# Designing an antibody Fv against a PqqD family protein

How can an antibody cover a greasy patch bordered by negative charge? This site on the HPr-rel-A system PqqD family protein from Candidatus Accumulibacter sets valines and leucines, which favor burial, among glutamates and aspartates, which need water or polar partners.

Target sequence: MTRLLYRQLGDGAVVFDTANWHTHILTPAAAVIFEVFAEAGNGDAIAESRALELLREELDVDPGSPEMQQVLRSLQEMGMLAG

Starting Fv: VH: QVQLQQSGPRLVRPSQTLSLTCAISGDSVSSTSAAWSWIRQSPSRGLEWLGRTLYKDSWKNDYAVSVKSRITVNPDTSRNQFTLQLNSVTPEDTALYYCARQVTRKKYLLTEFDYWGQGTLVTVSS VL: QSALTQPASVSGSPGQSITISCTGTSSNDLLFNSVSWYQQHPDKAPKVLLYEATKRASGVSSRFSGSKSGNTASLTISGLQAEDQADYHCSSWHGPRKWVFGGGTKLTVL

A model of the two together, with the target as the first chain:
């Protein structure tokens, strides 16, 4: 069963979370990170350590920045991260 | 030194399949450090990435959303080449087509197109 | 429509410096360090000049330099020469299966 319904909207995306009936509007950067994490998890949540590795090693972004922390919190609320 | 040599027909009728071949010398199509891309250029759209093939544990393909229903990119390891097939073409597919080596230092980022074929102008016309 | 905006044309005289901009169409289009720059002479294939916004490709003159600040990347050509007259394209990664190019800038050397 697919919990998240993803639709591209311009350069960003809209995600509907069927588990809590929330709609998330993703900036272009957040939409890219969502797609990378979704691909890496192949339908399952990914471990937080794996997510941090993807951000640092594949995307060259600082996971500790306030912007990235907010993106990570949103993705965790959507069930994309395990733990 | 890496060189990419393109071949294929330059005139294609609407609804037919556009087919191009890119022969590689100085590298292997199965190299794990590169992906092999097709890019086209037109006055109205500029440069447009279409798709690629690459070997990472297995053969993988990535296609641009705009053409994914019509495109196939295949490697040919025995001839050290890769091909483009674009189905159901229209005059809007008229463009100068390039093959290019895409460096894959990381899976997504830090990938530039460092060697390009000579280009093939494909005209789609009735 | 290109997701990366470049000026259509720029001109300069021999010996001058010129700068070509590449701006994302939305905030953070250039957040990732993925910008590359290509030079294209008439009837020739593009040739990579810079990658990762600032790094020169092998064999590229130090007259070519790059920078990125916020949502804009820049290519600067110093000591402009007649052979620099060409089209210049920026490119960036905009997500899985989305390698995007700017509309291109025609540089004229007067």
């Amino acid at each position: 069963m697919t919990r998240l319904l993803y639709r591209q909207l311009g350069d960003g995306a809209v995600v509907f979370d069927t588990a809590n009936w929330h709609t998330h509007i993703l900036t272009p950067a957040a939409a890219v990170i969502f797609e990378v994490f979704a691909e890496a998890g192949n339908g399952d949540a990914i471990a937080e350590s794996r997510a941090l590795e993807l951000l640092r090693e594949e995307l060259d972004v600082d996971p500790g920045s306030p912007e990235m922390q907010q993106v990570l919190r949103s993705l965790q609320e959507m069930g994309m991260l395990a733990g | 030194q890496v060189q990419l040599q393109q071949s294929g027909p330059r005139l294609v009728r609407p609804s037919q399949t556009l087919s191009l071949t890119c022969a590689i010398s100085g590298d292997s199509v199965s190299s794990t450090s590169a992906a092999w891309s097709w890019i086209r250029q037109s006055p109205s759209r500029g440069l447009e990435w279409l798709g690629r093939t690459l070997y990472k544990d297995s053969w993988k393909n990535d296609y641009a959303v705009s053409v994914k229903s019509r495109i196939t990119v295949n490697p040919d390891t025995s001839r050290n080449q890769f091909t483009l097939q674009l189905n159901s073409v229209t005059p809007e597919d008229t463009a100068l087509y390039y093959c290019a080596r895409q460096v894959t230092r990381k899976k997504y980022l830090l990938t530039e197109f460092d060697y390009w074929g000579q280009g093939t102008l494909v005209t789609v016309s009735s | 429509q290109s997701a990366l905006t470049q000026p259509a044309s720029v001109s300069g005289s021999p010996g001058q410096s010129i700068t070509i901009s590449c701006t994302g169409t939305s905030s953070n289009d250039l957040l990732f360090n993925s910008v590359s720059w290509y030079q294209q002479h008439p009837d020739k294939a593009p040739k990579v000049l810079l990658y990762e916004a600032t790094k020169r490709a092998s064999g590229v003159s130090s007259r070519f330099s790059g920078s990125k600040s916020g949502n804009t990347a820049s290519l600067t050509i110093s000591g402009l020469q007649a052979e620099d007259q060409a089209d210049y394209h920026c490119s960036s990664w905009h997500g899985p299966r989305k390698w995007v190019f700017g509309g291109g800038t025609k540089l004229t050397v007067l």

All structures and outcomes here come from computer prediction, with nothing measured in a lab. Numbering is sequential along each chain, and binder positions are marked VH or VL. Each design is built on, and compared with, the best so far: the template.

## VL S27N

What does swapping a hydroxyl for an amide do in CDR-L1? Predicted binding is about the same. Neither side chain steadily touches the target, which probably explains the indifference. The template stays.

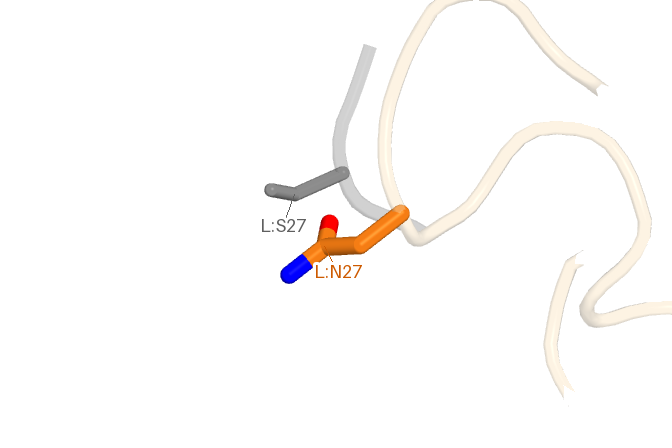
VL S27N, old side chain gray and new orange; target residues, blue in close-ups, are too distant to appear. These views use one predicted model apiece and draw its polar contacts as dashes; some don't hold up in repeat predictions, and the text doesn't count them.

## VL P96S

What if a CDR-L3 proline becomes serine? Binding is expected to change little. Packing against target E35 and V36 gives way to a hydrogen bond with E35, plausibly an even trade. Proline is retained.

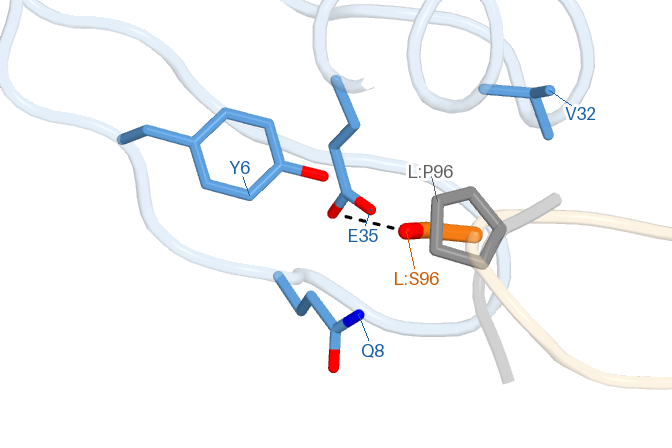
VL P96S with target Y6, Q8, V32 and E35, the old binder overlaid on the new pose.

## VL R97Y

How does tyrosine compare with arginine in CDR-L3? The design is about as likely to bind, by the model. A salt bridge to target E39 is exchanged for a hydrogen bond to E35. The pose shifts and VL K98 loses its salt bridge too, but new packing elsewhere may compensate. The template stands.

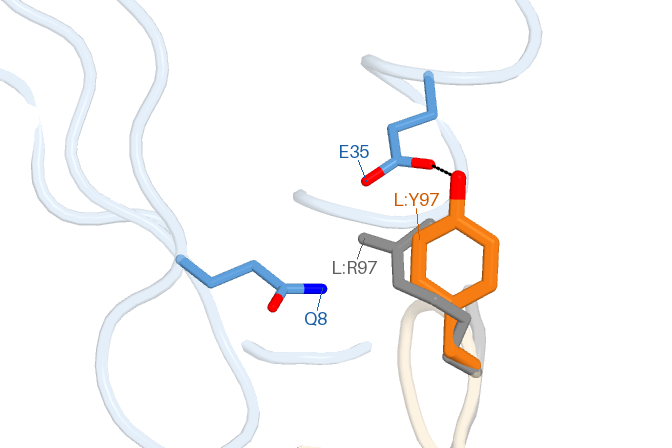
VL R97Y with target Q8 and E35, the old binder overlaid on the new pose.

## VL G95D

What happens when a CDR-L3 glycine becomes aspartate? The mutation is expected to hurt badly and is dropped. Glycine only grazes target V32. The variant cannot be placed reliably, so crowding or repulsion from target E35 remains a guess.

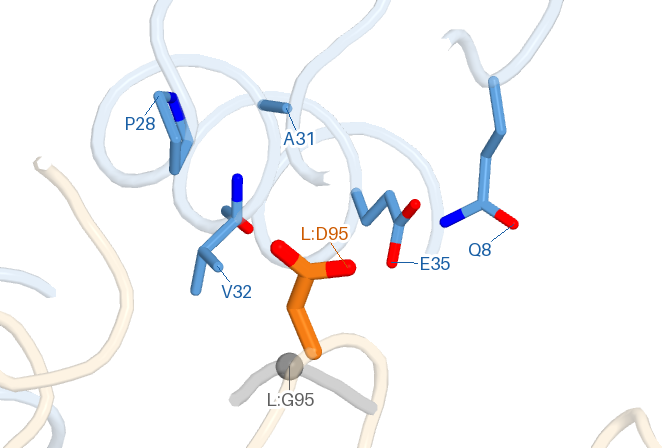
VL G95D overlaid on the template's pose, near target Q8, V32 and E35.

## VL G95W

And tryptophan at that position? This design is expected to be a far weaker binder, again with no trustworthy pose. Since an acid and a bulky ring both fare poorly, the loop may need glycine's small size or backbone freedom. Glycine stays.

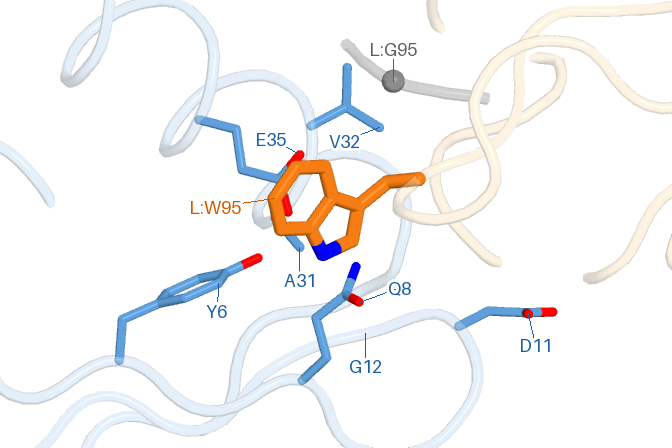
VL G95W overlaid on the template's pose, near target Q8, A31, V32 and E35.

## VH K107L

What does replacing a CDR-H3 lysine with leucine do? It is predicted to boost binding, and the design becomes the template. Both residues hydrogen-bond to target E58 through their backbone, so the benefit may be indirect: VH Y108 trades a hydrogen bond with target E39 for packing on L54, VL N33 bonds to target D60, and VL D29 no longer sits near the like-charged target D11.

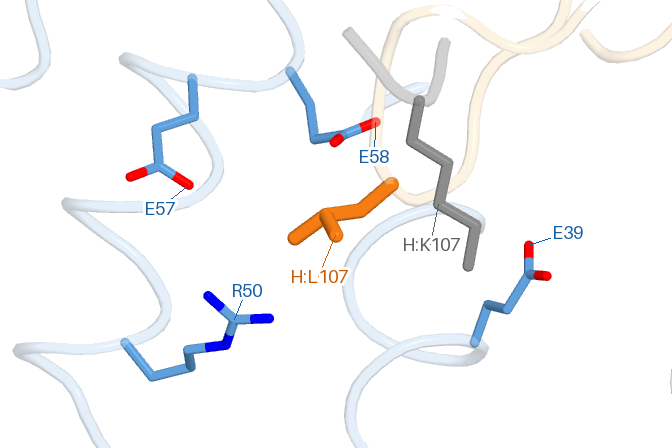
VH K107L with target E39, R50, E57 and E58.

## VH K56H + VL L31I

How do histidine in CDR-H2 and isoleucine in CDR-L1 fare together? They are predicted to diminish binding and are discarded. VH 56 loses a salt bridge to target E39, while VL 31 keeps target A29 but exchanges P28 for V61 and M68. The lost charge pair could matter, though neither mutation is tested alone.

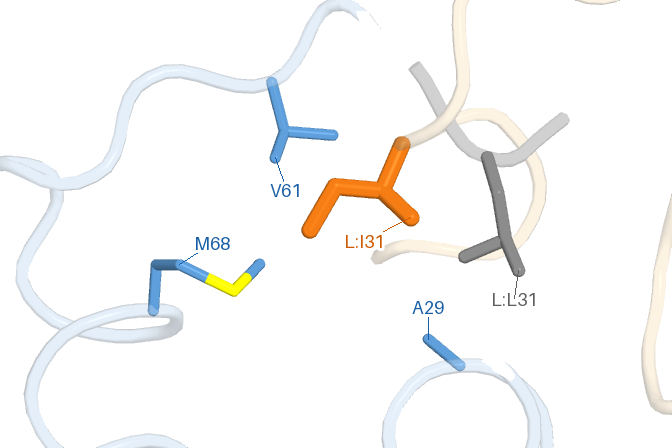
VL L31I with target A29, V61 and M68, the old binder overlaid on the new pose.

## VL W93L

What if a CDR-L3 tryptophan shrinks to leucine? This is expected to help and is carried forward. Tryptophan rests against target V32 and L59, whereas leucine makes no steady contact. The contacts do not explain the gain; perhaps less bulk lets neighboring loops settle.

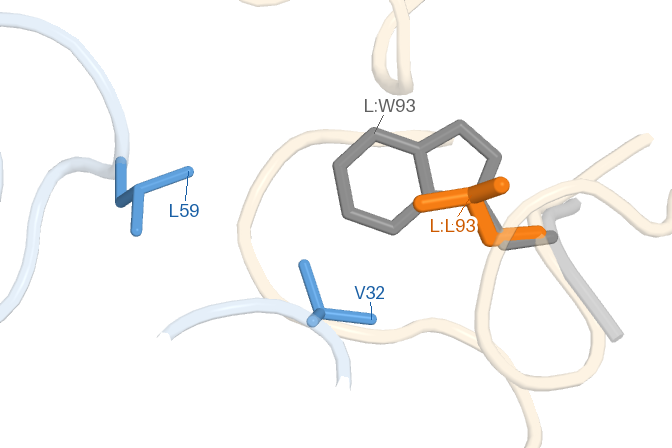
VL W93L with target V32 and L59.

## VH L107I + VL H94A

What comes of isoleucine in CDR-H3 and alanine in CDR-L3? Predicted binding holds level, so the template stays. Isoleucine preserves packing on target V36. Alanine gives up histidine's hydrogen bond to target D11, a loss perhaps offset as VL L93 reaches target V32.

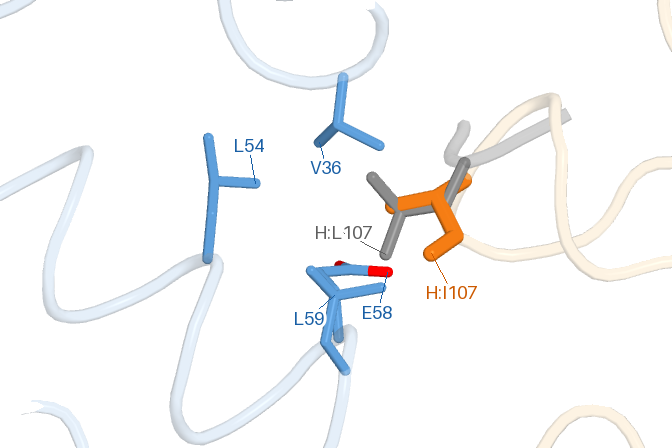
VH L107I with target V36, L54, E58 and L59.

## VH L109V + VL P96Y

What about a smaller CDR-H3 residue and a larger CDR-L3 one? The pair is expected neither to help nor to hurt, and is not kept. In a shifted pose, VH 109 moves from target V32 to L59. Tyrosine still covers target V32 and E35, and hydrogen-bonds to E39 instead of Q8. VL 96 appears tolerant.

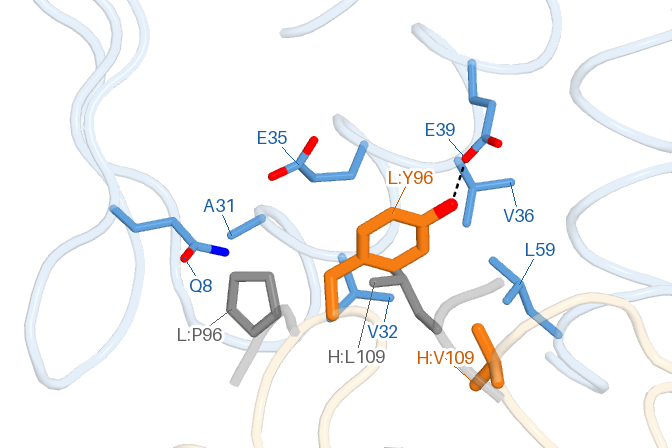
VH L109V + VL P96Y with target V32, E35, E39 and L59.

## VL F32W

How does a larger aromatic ring do in CDR-L1? The design is less likely to bind, by the model, and is set aside. Phenylalanine lies against target A29, V32, I33, L59 and V61, while tryptophan holds none of them steadily. Its double ring may be too large for this hydrophobic patch.

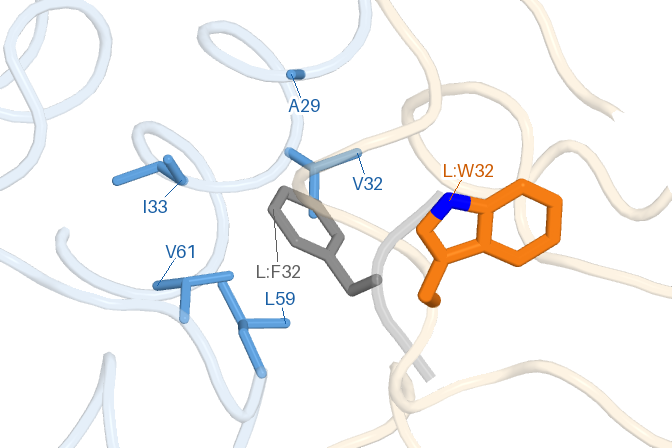
VL F32W with target A29, V32, I33, L59 and V61.

## VH L107Y + VH Y108D

What if the CDR-H3 tyrosine moves back one place, leaving aspartate behind? Little change in binding is predicted, and the template remains. The new tyrosine spreads across target V36, E39, A40, L54 and E58, possibly making up for aspartate, which loses the old ring's contact with E39.

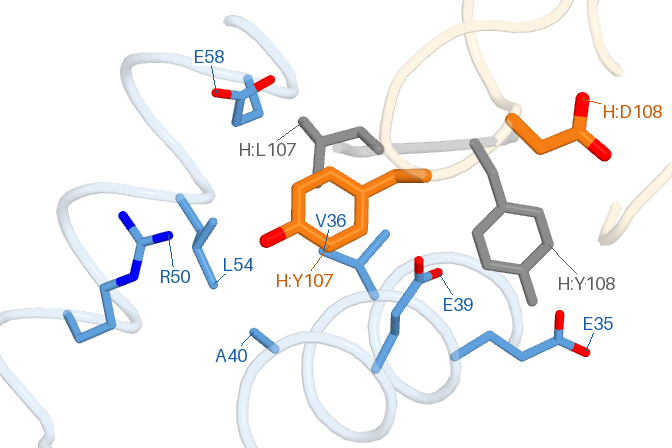
VH L107Y + VH Y108D with target V36, E39, L54 and E58.

## VH L107K + VL F32I

What follows from restoring the CDR-H3 lysine and putting isoleucine in CDR-L1? The design is expected to be a stronger binder and becomes the template. Lysine keeps target E58 but loses V36. Isoleucine covers target V32, L59 and V61, and neighboring VL L31 gains target V61 and M68. A compact side chain may seat CDR-L1 better, but the mutations' effects are not separated.

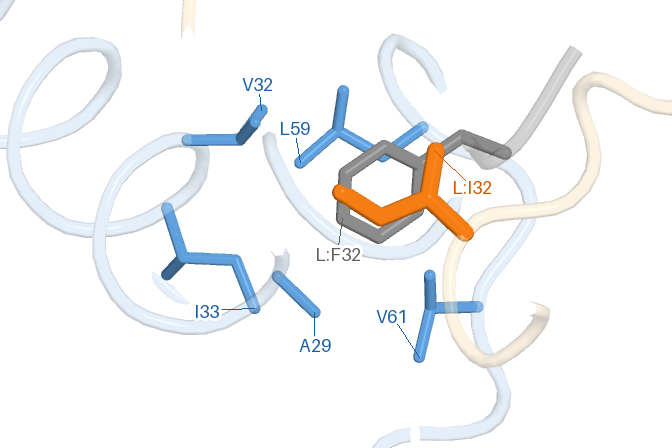
VL F32I with target A29, V32, I33, L59 and V61.

## VH L110Y + VL L93F

How do aromatic rings compare with leucines in CDR-H3 and CDR-L3? They are predicted to diminish binding sharply, so both leucines stay. VH 110 leaves target L59 for a hydrogen bond to D60, while VL 93 still touches target V32. The pose shifts, bringing VH D62 near the like-charged target E39. Either ring, or both, may crowd the interface.

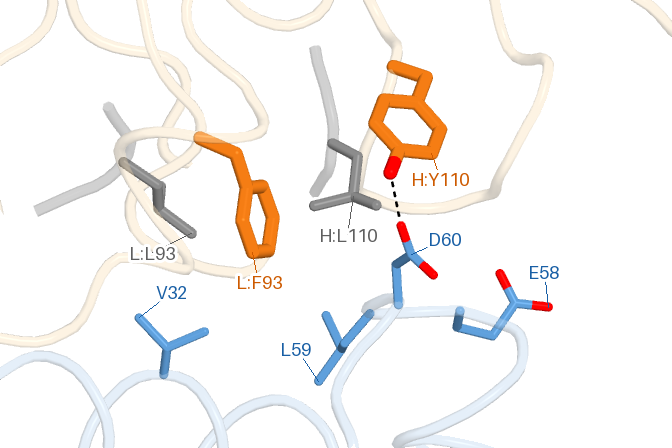
VH L110Y + VL L93F with target V32, E58, L59 and D60.

## VH K56H + VH L109F

What does the CDR-H2 histidine do alongside a CDR-H3 phenylalanine? The design is expected to bind about equally and is not adopted. In this template VH K56 only brushes target E39, so there may be little to lose. Phenylalanine firms up light contacts with target V32, V36 and L59, without a net gain for the pair.

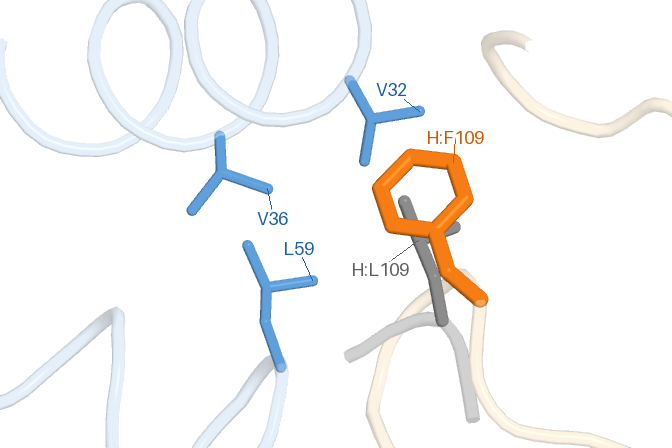
VH L109F with target V32, V36 and L59.

## VL I32L

Does moving a side-chain branch matter in CDR-L1? The mutation is expected to hurt, so isoleucine stays. Leucine loses steady contact with target V32, L59 and V61, and VL L31 loses target A29 and V61. The isomers are similarly greasy, which points to shape as the cause.

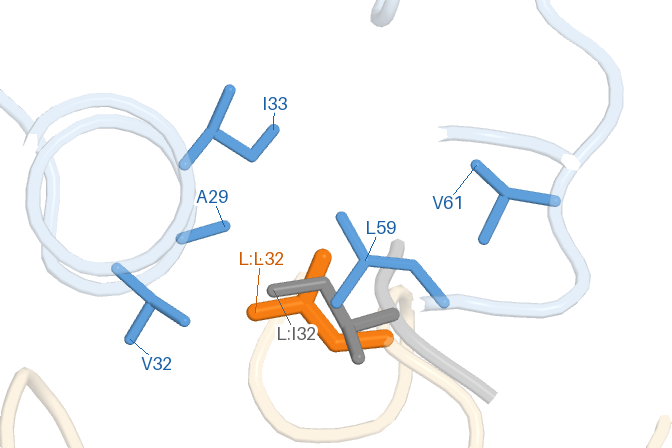
VL I32L with target A29, V32, I33, L59 and V61.

## VL F32I + VL W93L

The best design overall comes from VH L107K + VL F32I. With the lysine restored, it differs from the start only by VL F32I + VL W93L. It is expected to be a far stronger binder than the start, and its interface is modelled with confidence.

Final Fv: VH: QVQLQQSGPRLVRPSQTLSLTCAISGDSVSSTSAAWSWIRQSPSRGLEWLGRTLYKDSWKNDYAVSVKSRITVNPDTSRNQFTLQLNSVTPEDTALYYCARQVTRKKYLLTEFDYWGQGTLVTVSS VL: QSALTQPASVSGSPGQSITISCTGTSSNDLLINSVSWYQQHPDKAPKVLLYEATKRASGVSSRFSGSKSGNTASLTISGLQAEDQADYHCSSLHGPRKWVFGGGTKLTVL

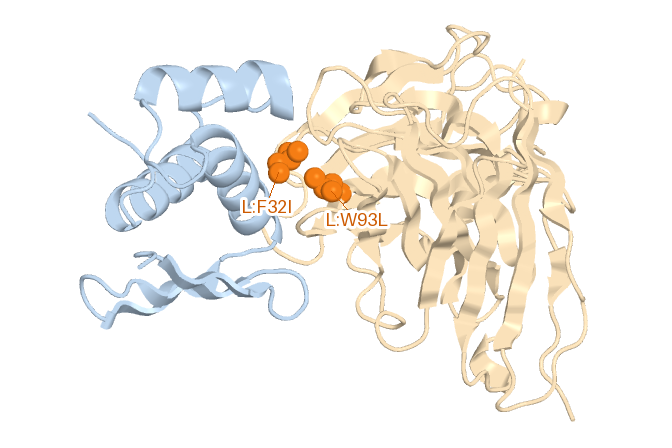
The final complex, target pale blue and binder pale orange, with side chains that differ from the start as orange spheres.

## What this target wants

The predictions favor medium-sized aliphatic side chains on the hydrophobic patch: VL I32 on target V32, L59 and V61, supported by VL L31, VL L93 and VH L110. Around it, they favor polar partners for the acids: VL H94 for target D11, VL N33 for target D60, VL R97 for target E35 and VH Y108 for target E39. Several of these rim contacts appear exchangeable, and VL 96 and VH 107–109 accept varied side chains.

The predictions also favor keeping glycine at VL 95. They argue against tryptophan or leucine at VL 32, the combination VH K56H + VL L31I, and paired aromatic rings at VH 110 and VL 93.